# Interface mutations in a nanobody designed against an Alteromonadales DUF469 protein

Target, a DUF469 domain-containing protein: MNSTKNRRLRKKLYLDEFAMLGFEFSCTLNAKNSDDFDSLLSQLVDVVESRELSMGGGGDKTLFTAFICSDHRYKSATNEDLEAIIAWLDANEAIDNVTVGKLIDANYGI

Starting nanobody (VHH): QVQLQESGGGLVQAGGSLRVSCAASGRTFDINTMAWFRQAPGKEREFLAAMFEAGVTNYGDSVRGRFTISRDYAKNSVDLQLDGLRPEDTAVYYCAAQEPGIYGRKPENFAYWGQGTQVTVSS

The predicted pose of the binder on its target:
């Protein structure tokens, strides 16, 4: 993208150096009941937040879909962040069918 | 058309160490995560360790702290250092790889497999 916009406008529109990249994932949460589902979700949120990331989306235990991005404006999730989240999901016996998209622009790539 | 080749297996005494290596050839851009499994006679394949493309690692519970997965850029290989070996570690050790975007620690999550290398730990 050729940006002829000044820095103030690029920042306001989250363009170029102000872009925020994130990634989408989906999985199955094999919760036994609603309390177990809430516990799994809380653990996932804790892992996401421990990396200074935020998570949006949701679903039920059969198909849980979320988008992960930085919790800081003008910061992006990295491939290392993506792999760390996926490694946590993979290591959890209650979680199956993990799929992950590539890093994409959180504002214009969805 | 990805080929995985294990090497470095052998006979070692209990308490000893061994390094197994996995070289990938062919269409290596068709793989992402590389992992090690093992299979003892009469048992199912067991996940040991994985190395993600950006360098994140994952370990099975039974080997955490004893085995270390690493990438050897000089040999263009993914290696598993086996320390503190016990007779129950005796198995065929397999290298496996996942296609991009496919994850999971079960054997069915891996599209490519090596032929395996035998590790035998004597008492």
């Amino acid at each position: 993208m050729n940006s002829t916009k000044n820095r103030r406008l690029r920042k306001k529109l989250y363009l170029d150096e102000f872009a925020m990249l994130g990634f989408e994932f989906s999985c199955t949460l094999n919760a036994k009941n609603s309390d177990d589902f809430d516990s799994l979700l809380s653990q996932l949120v804790d892992v996401v937040e421990s990396r200074e990331l935020s998570m949006g989306g949701g679903g039920d235990k059969t198909l849980f879909t979320a988008f992960i991005c930085s919790d800081h404006r003008y910061k992006s999730a990295t491939n290392e962040d993506l792999e760390a989240i996926i490694a946590w999901l993979d290591a959890n016996e209650a979680i199956d069918n993990v799929t992950v998209g590539k890093l994409i622009d959180a504002n214009y790539g969805i | 058309q990805v080929q995985l080749q294990e090497s470095g297996g052998g006979l070692v005494q209990a308490g000893g160490s061994l390094r197994v290596s996995c070289a990938a050839s062919g269409r290596t851009f068709d793989i992402n995560t590389m992992a090690w499994f093992r299979q003892a006679p009469g048992k199912e394949r067991e996940f040991l360790a994985a190395m993600f493309e950006a360098g994140v690692t994952n370990y099975g519970d039974s080997v955490r702290g004893r085995f270390t997965i690493s990438r050897d850029y000089a040999k263009n290989s993914v290696d598993l250092q086996l320390d503190g070996l016990r007779p129950e570690d005796t198995a065929v050790y397999y290298c496996a790889a996942q296609e991009p975007g496919i994850y999971g620690r079960k054997p069915e999550n891996f599209a490519y497999w090596g032929q395996g290398t035998q590790v035998t730990v004597s008492s």

The target site comprised a helical face (N79, E80, E83, A84, I86, A87, D90, A91) and adjoining loop residues (D96, V98, T99, V100). The binder's CDR2 gathered around target E83 and A87, while CDR3 reached I86, D90, A91 and the loop. Numbering is sequential along each chain, rather than by an antibody scheme. All structures and binding effects were computed, and none was measured.

Mutations always refer to the binder. Each design was built on the running best, initially the starting nanobody, and compared with it.

## Design 1: Y103K

Y103 in CDR3 lay against a hydrophobic patch formed by target I86, V98 and V100. The predicted effect of Y103K on affinity was strongly detrimental. No reliable pose emerged, suggesting that this version of the binder depended on the ring's cover of the patch.

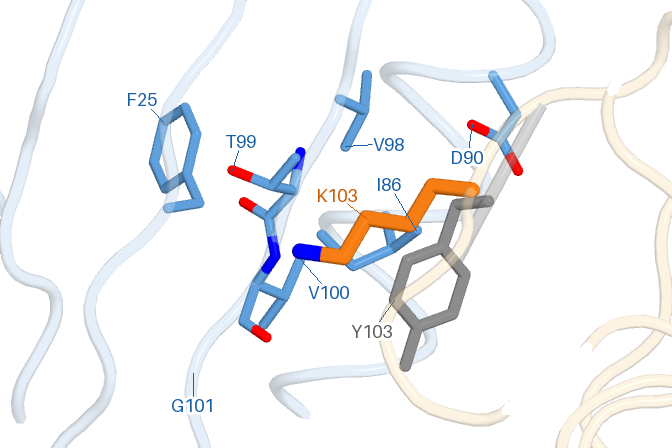
Y103K overlaid on the earlier pose near target I86, V98 and V100, with the old side chain gray, the new one orange and target residues blue. The close-ups each come from a single predicted structure, whose polar contacts are dashed; some don't hold up in repeat predictions, and the text doesn't count them.

## Design 2: A54R+Y103T+G104N

A54 touched target N79 and E83, Y103 covered the hydrophobic patch, and the backbones of A54 and G104 hydrogen-bonded to target E83 and D90, respectively. Swapping in A54R+Y103T+G104N gave a much weaker predicted binder, with no dependable placement. Crowding at the two small residues or poorer coverage by threonine could have been responsible.

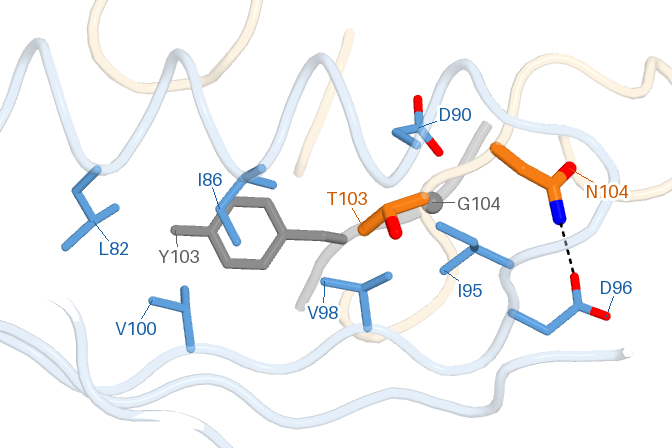
Y103T+G104N near target I86, D90, V98 and V100.

## Design 3: F52Y+E53P+R105I

In CDR2, F52 rested on target E83, I86 and A87, and the E53 backbone bonded to E83. In CDR3, R105 leaned on target D90 and A91. Predicted binding after F52Y+E53P+R105I was stronger, and this design became the running best.

Y52 kept the ring contacts and added a hydrogen bond to target D90. P53 only grazed E83, and I105 touched D90 alone. The new bond and the removal of a negative charge beside an acidic helix were both plausible contributors.

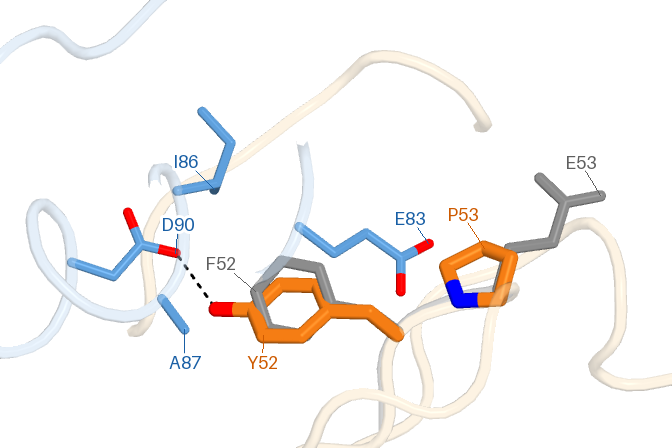
F52Y+E53P beside target E83, I86, A87 and D90.

## Design 4: V56R+N58R

V56 contacted target E80 and E83, bonding to the latter through its backbone, while N58 touched target A87 and hydrogen-bonded to its backbone. The model indicated that V56R+N58R greatly weakened the interface, and the pose was uncertain. Although their charge complemented the helix, the arginines may have been too long for these close contacts.

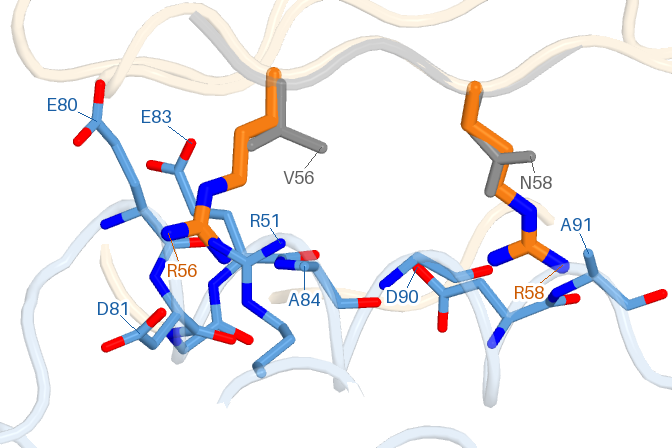
V56R+N58R overlaid on the earlier pose near target E80, E83 and A87.

## Design 5: A54K+N58M+I105W

A54 sat against target N79, E80 and E83, N58 bonded to the A87 backbone, and I105 touched D90. Compared with the running best, A54K+N58M+I105W was predicted to reduce affinity sharply. The binder could not be placed reliably. Added bulk or the loss of the asparagine amide may have contributed.

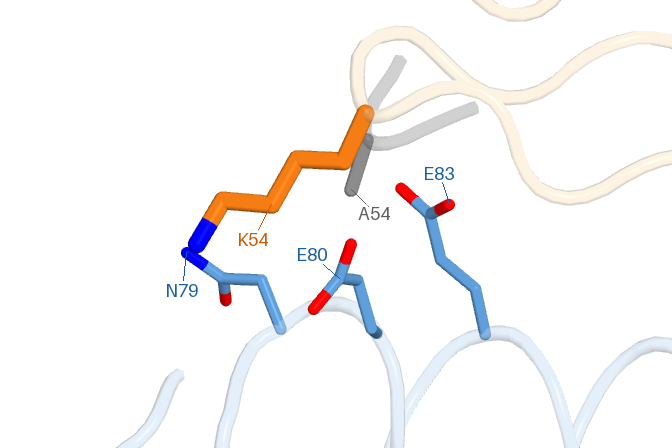
A54K overlaid on the earlier pose beside target N79, E80 and E83.

## Design 6: Y103R+I105L

Y103 contacted target I86 and V100, and I105 contacted D90. Essentially no effect on affinity was expected from Y103R+I105L, and the running best was retained.

R103 lay against target I86 and V98 and formed a salt bridge with D90, which L105 still touched. Binder K106, however, lost its salt bridge to target D96, so one ion pair may have offset the other.

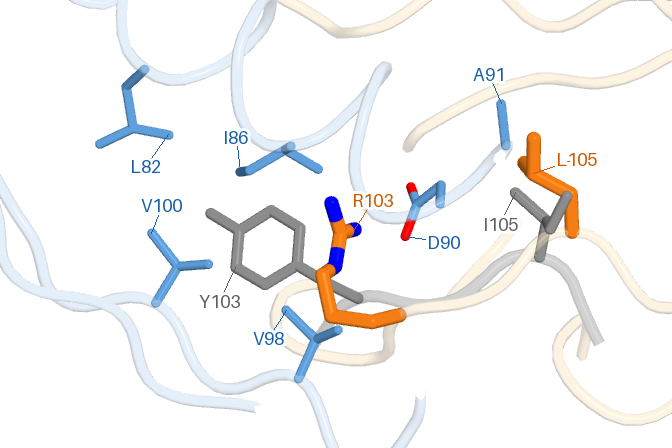
Y103R+I105L near target I86, D90, V98 and V100.

## Design 7: A54S+K106R

A54 nestled against target N79, E80 and E83, and K106 paired with target D96. With A54S+K106R swapped in, the nanobody ended up a weaker predicted binder.

S54 added a side-chain hydrogen bond to target E83, but the backbone bonds from binder G55 and V56 to E83 disappeared, as did the contact of Y52 with I86. R106 found no stable partner despite retaining the positive charge. These losses probably outweighed the new bond.

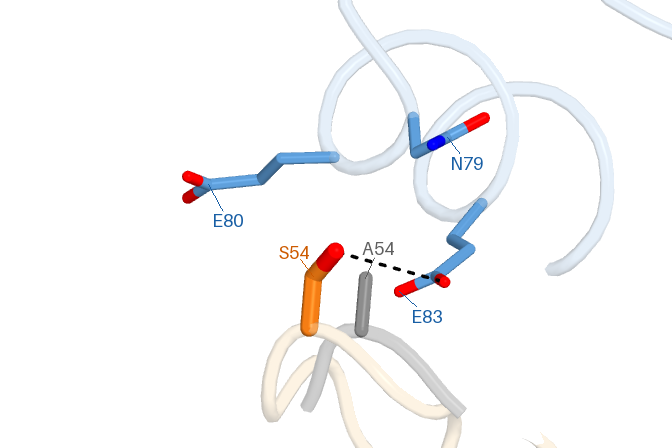
A54S beside target N79, E80 and E83.

## Design 8: Y103K

Y103 touched target I86 and V100 in the running best, which carried F52Y+E53P+R105I. Modelled binding after Y103K was weaker.

K103 spanned target I86, V98 and V100, but the pose shifted and binder Y52 lost contact with I86. Lysine's methylene chain could evidently lie along the patch, though here it gained no polar bond to compensate for the ring.

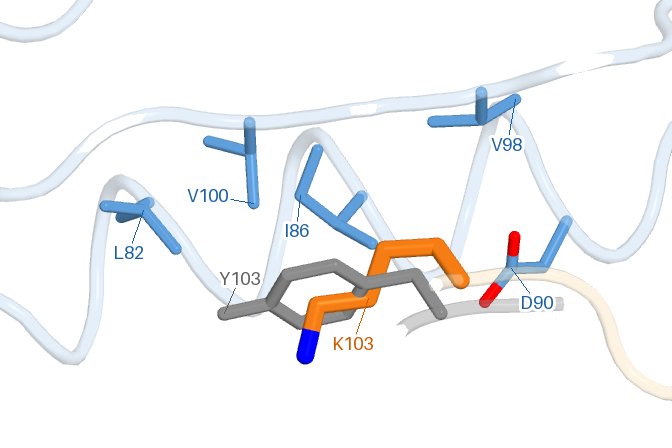
Y103K near target I86, V98 and V100.

## Design 9: I105R

I105 touched only target D90. According to the model, restoring arginine through I105R strengthened the interface, and the resulting F52Y+E53P design became the running best.

R105 reached both D90 and A91 of the target. Its length and positive charge probably suited this acidic surface better, although no salt bridge was seen. The result implied that the gain in design 3 came from the CDR2 pair.

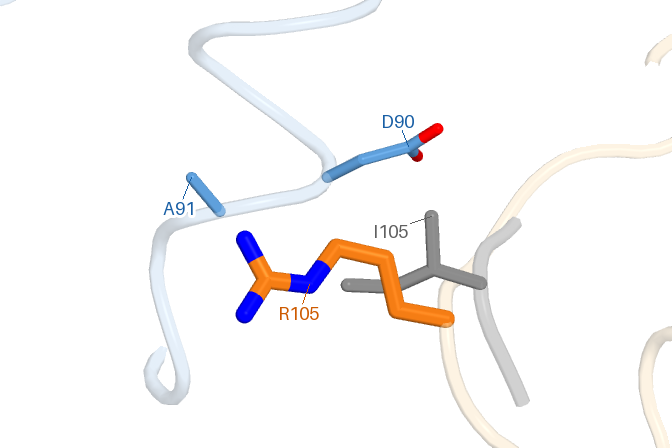
I105R beside target D90 and A91.

## Design 10: G55A+N58L+Y103F

The G55 backbone bonded to target E83, N58 bonded to the A87 backbone, and Y103 covered the hydrophobic patch. Relative to the running best, G55A+N58L+Y103F was predicted to lower affinity greatly.

F103 preserved the patch contacts, but A55 scarcely reached target E83, L58 moved to A91, and binder R105 lost its packing against D90. The missing CDR2 hydrogen bonds offered the likeliest explanation, since leucine has no amide and alanine can distort a glycine turn.

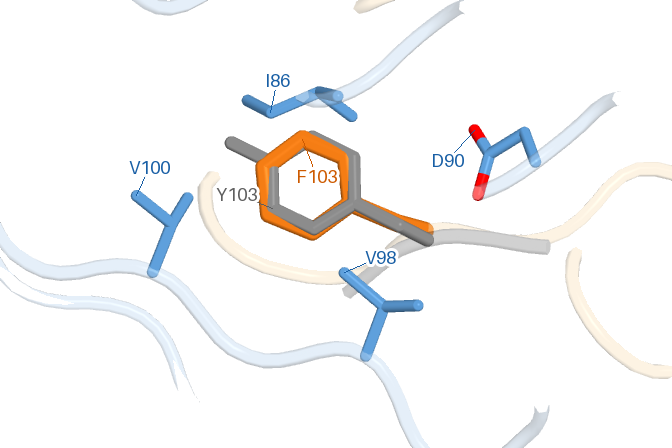
Y103F near target I86, V98 and V100.

## Design 11: Y52L+G104D

Y52 rested on target E83, I86 and A87, and both its hydroxyl and the G104 backbone bonded to D90. The computed effect of Y52L+G104D on affinity was severely detrimental.

L52 touched only target E83 and D104 hardly met D90, while binder Y103 lost V98 and R105 lost A91. New hydrogen bonds (binder N58 to target D90, binder G101 to target V100) and a salt bridge from R105 to D90 did not compensate. Removing the ring and placing a carboxylate near D90 were both plausible costs.

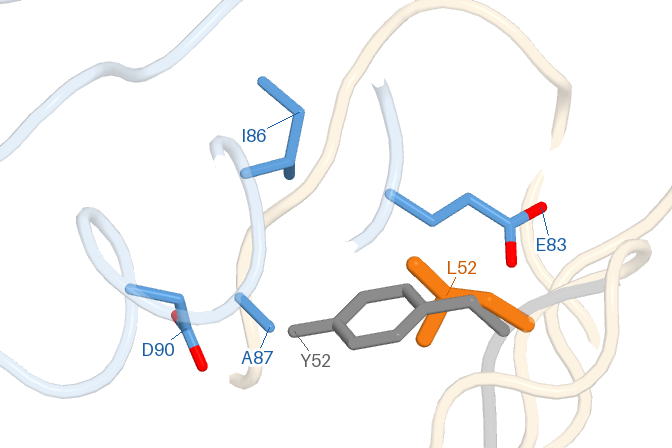
Y52L beside target E83, I86, A87 and D90.

## Design 12: Y52R+V56I+Y103M

Y52 lay on the target helix and bonded to D90, V56 touched E80 and E83, and Y103 covered the patch. Introducing Y52R+V56I+Y103M left a far weaker predicted binder without a credible pose. Both rings had been replaced by flexible chains, but their share could not be separated from that of V56I.

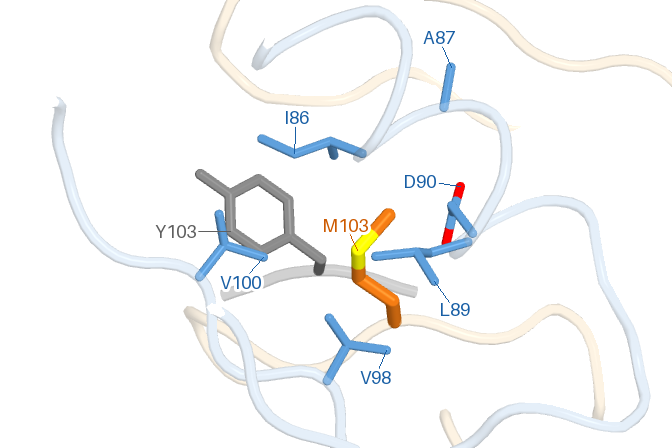
Y103M near target I86, V98 and V100.

## Design 13: Y52F+P53E+V56I

Y52 bonded to target D90, P53 brushed E83, and V56 contacted E80 and E83. Binding after Y52F+P53E+V56I was predicted to be much weaker, and no pose was well supported.

This sequence differed from the starting nanobody only by V56I. In that background, at least, one extra carbon beside the target glutamates appeared to be poorly accommodated.

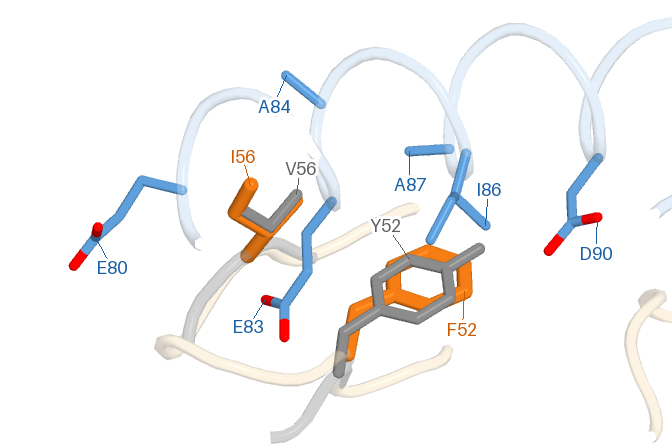
V56I+Y52F overlaid on the earlier pose near target E80, E83, I86 and D90.

## Design 14: V56T+Y103K

V56 met target E80 and E83 with a nonpolar side chain, and Y103 lay on I86, V98 and V100. The model indicated that V56T+Y103K strengthened the interface, making this design the running best.

T56, similar in shape to valine, kept the backbone bond to target E83 and added one from its hydroxyl. K103 retained the patch contacts, and new backbone-to-backbone bonds joined binder K103 to target V98 and binder G101 to target V100. Binder Y52 and N58 gave up packing against I86 and A87, respectively.

Because Y103K alone had been unfavorable in two earlier backgrounds, its fit here probably depended on the surrounding residues. V56T was not tested alone.

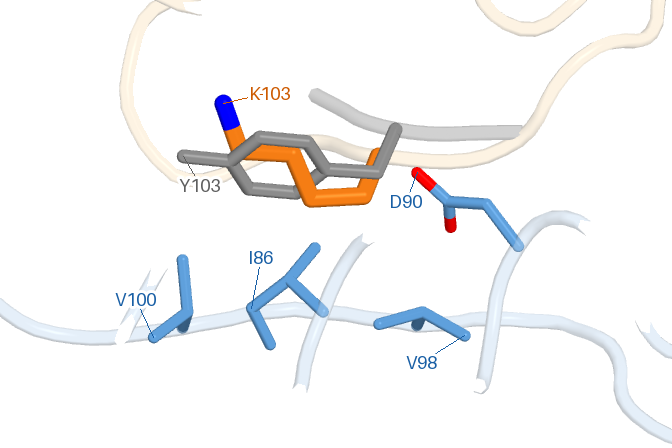
Y103K beside target I86, D90, V98 and V100.

## Design 15: R105I

R105 lay against target D90 and A91. Compared with the running best, R105I was predicted to reduce affinity substantially.

I105 touched only D90. Binder N58 regained packing on target A87, but both backbone bonds to the target loop vanished, along with that from binder G55 to E83. In agreement with design 9, arginine seemed to help seat the wider interface.

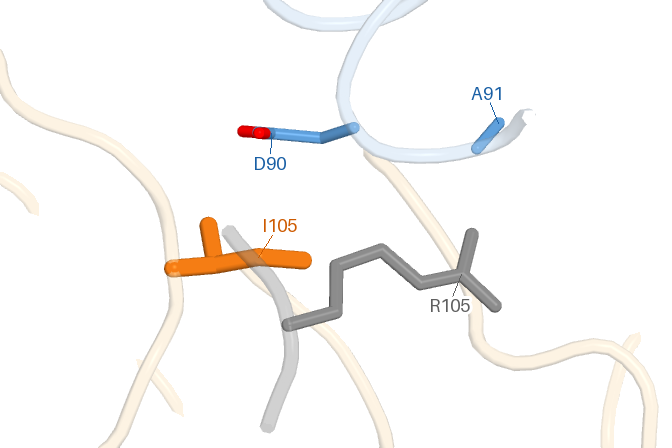
R105I beside target D90 and A91.

## Design 16: Y52F+N58E+K103Y

Y52 hydrogen-bonded to target D90, N58 to the A87 backbone, and K103 to the V98 backbone while covering the patch. The expected effect of Y52F+N58E+K103Y on affinity was strongly detrimental.

All of those bonds were lost, as was the one from binder G101 to target V100. F52 still lay on the helix and Y103 on target I86 and V100, but E58 brought a negative charge close to D90. Repulsion probably compounded the lost bonds.

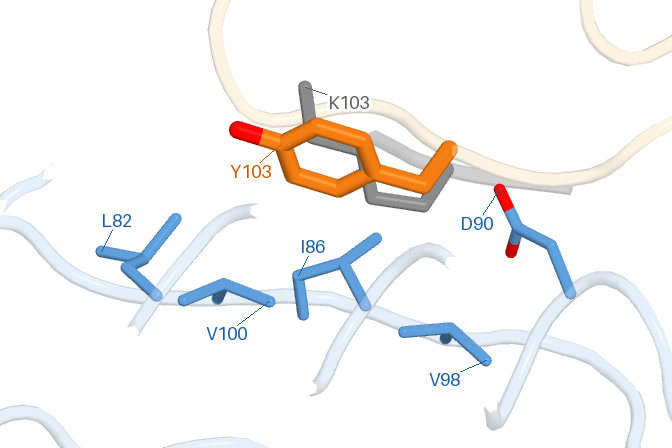
K103Y near target I86, V98 and V100.

## Design 17: Y52R+G101E

Y52 touched target E83 and A87 and bonded to D90, while binder G101 paired with the target V100 backbone. Swapping in Y52R+G101E produced a much weaker predicted binder whose placement was unresolved. Arginine may have fitted the helix less well than a ring, or glutamate may have restricted the CDR3 backbone.

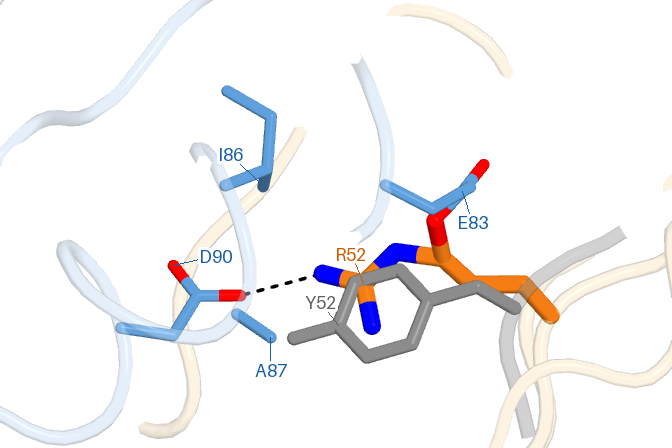
Y52R beside target E83, I86, A87 and D90.

## Design 18: K103L

K103 spanned target I86, V98 and V100 and bonded to the V98 backbone. Predicted binding after K103L was far weaker.

L103 kept all these interactions, and binder Y52 even regained target I86, so the contacts did not explain the result. Loss of positive charge near an acidic surface was one possibility.

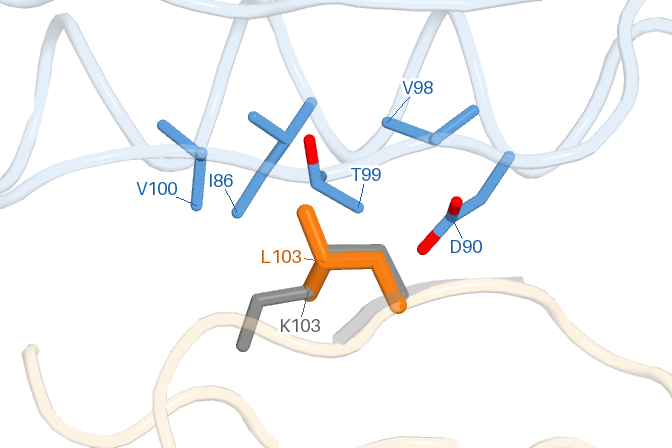
K103L near target I86, V98 and V100.

## Final design and interface preferences

The best design overall was design 14, carrying F52Y+E53P+V56T+Y103K. It had a confidently modelled interface and was predicted to bind far better than the starting nanobody.

Final sequence: QVQLQESGGGLVQAGGSLRVSCAASGRTFDINTMAWFRQAPGKEREFLAAMYPAGTTNYGDSVRGRFTISRDYAKNSVDLQLDGLRPEDTAVYYCAAQEPGIKGRKPENFAYWGQGTQVTVSS

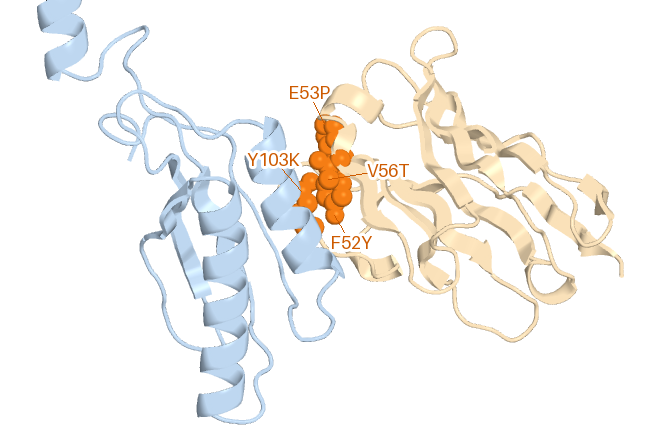
The whole final complex, with the target pale blue, the binder pale orange and side chains differing from the start as orange spheres.

On the target helix, the predictions favored a compact CDR2 that hydrogen-bonded to E83 through the backbones of A54, G55 and T56 and the threonine hydroxyl. They also favored tyrosine at binder position 52, whose ring lay on the helix while its hydroxyl reached D90, and asparagine at 58 for the A87 backbone. P53 was inherited with Y52 and contributed little direct contact.

In CDR3, they favored glycines at 101 and 104 for backbone bonds to target V100 and D90, arginine at 105 against D90 and A91, and lysine at 106 opposite D96. Position 103 called for a side chain able to cover target I86, V98 and V100. Lysine served in the final context, although tyrosine had been preferred to it earlier.

The predictions argued against isoleucine at 105 and leucine at 103. With less certainty, because these mutations came in groups, they disfavored larger side chains at 54 to 56, replacement of the ring at 52 or the amide at 58, and acidic residues near target D90. Positive charge seemed useful against this acidic site only where the side chain fitted and the backbone hydrogen bonds survived.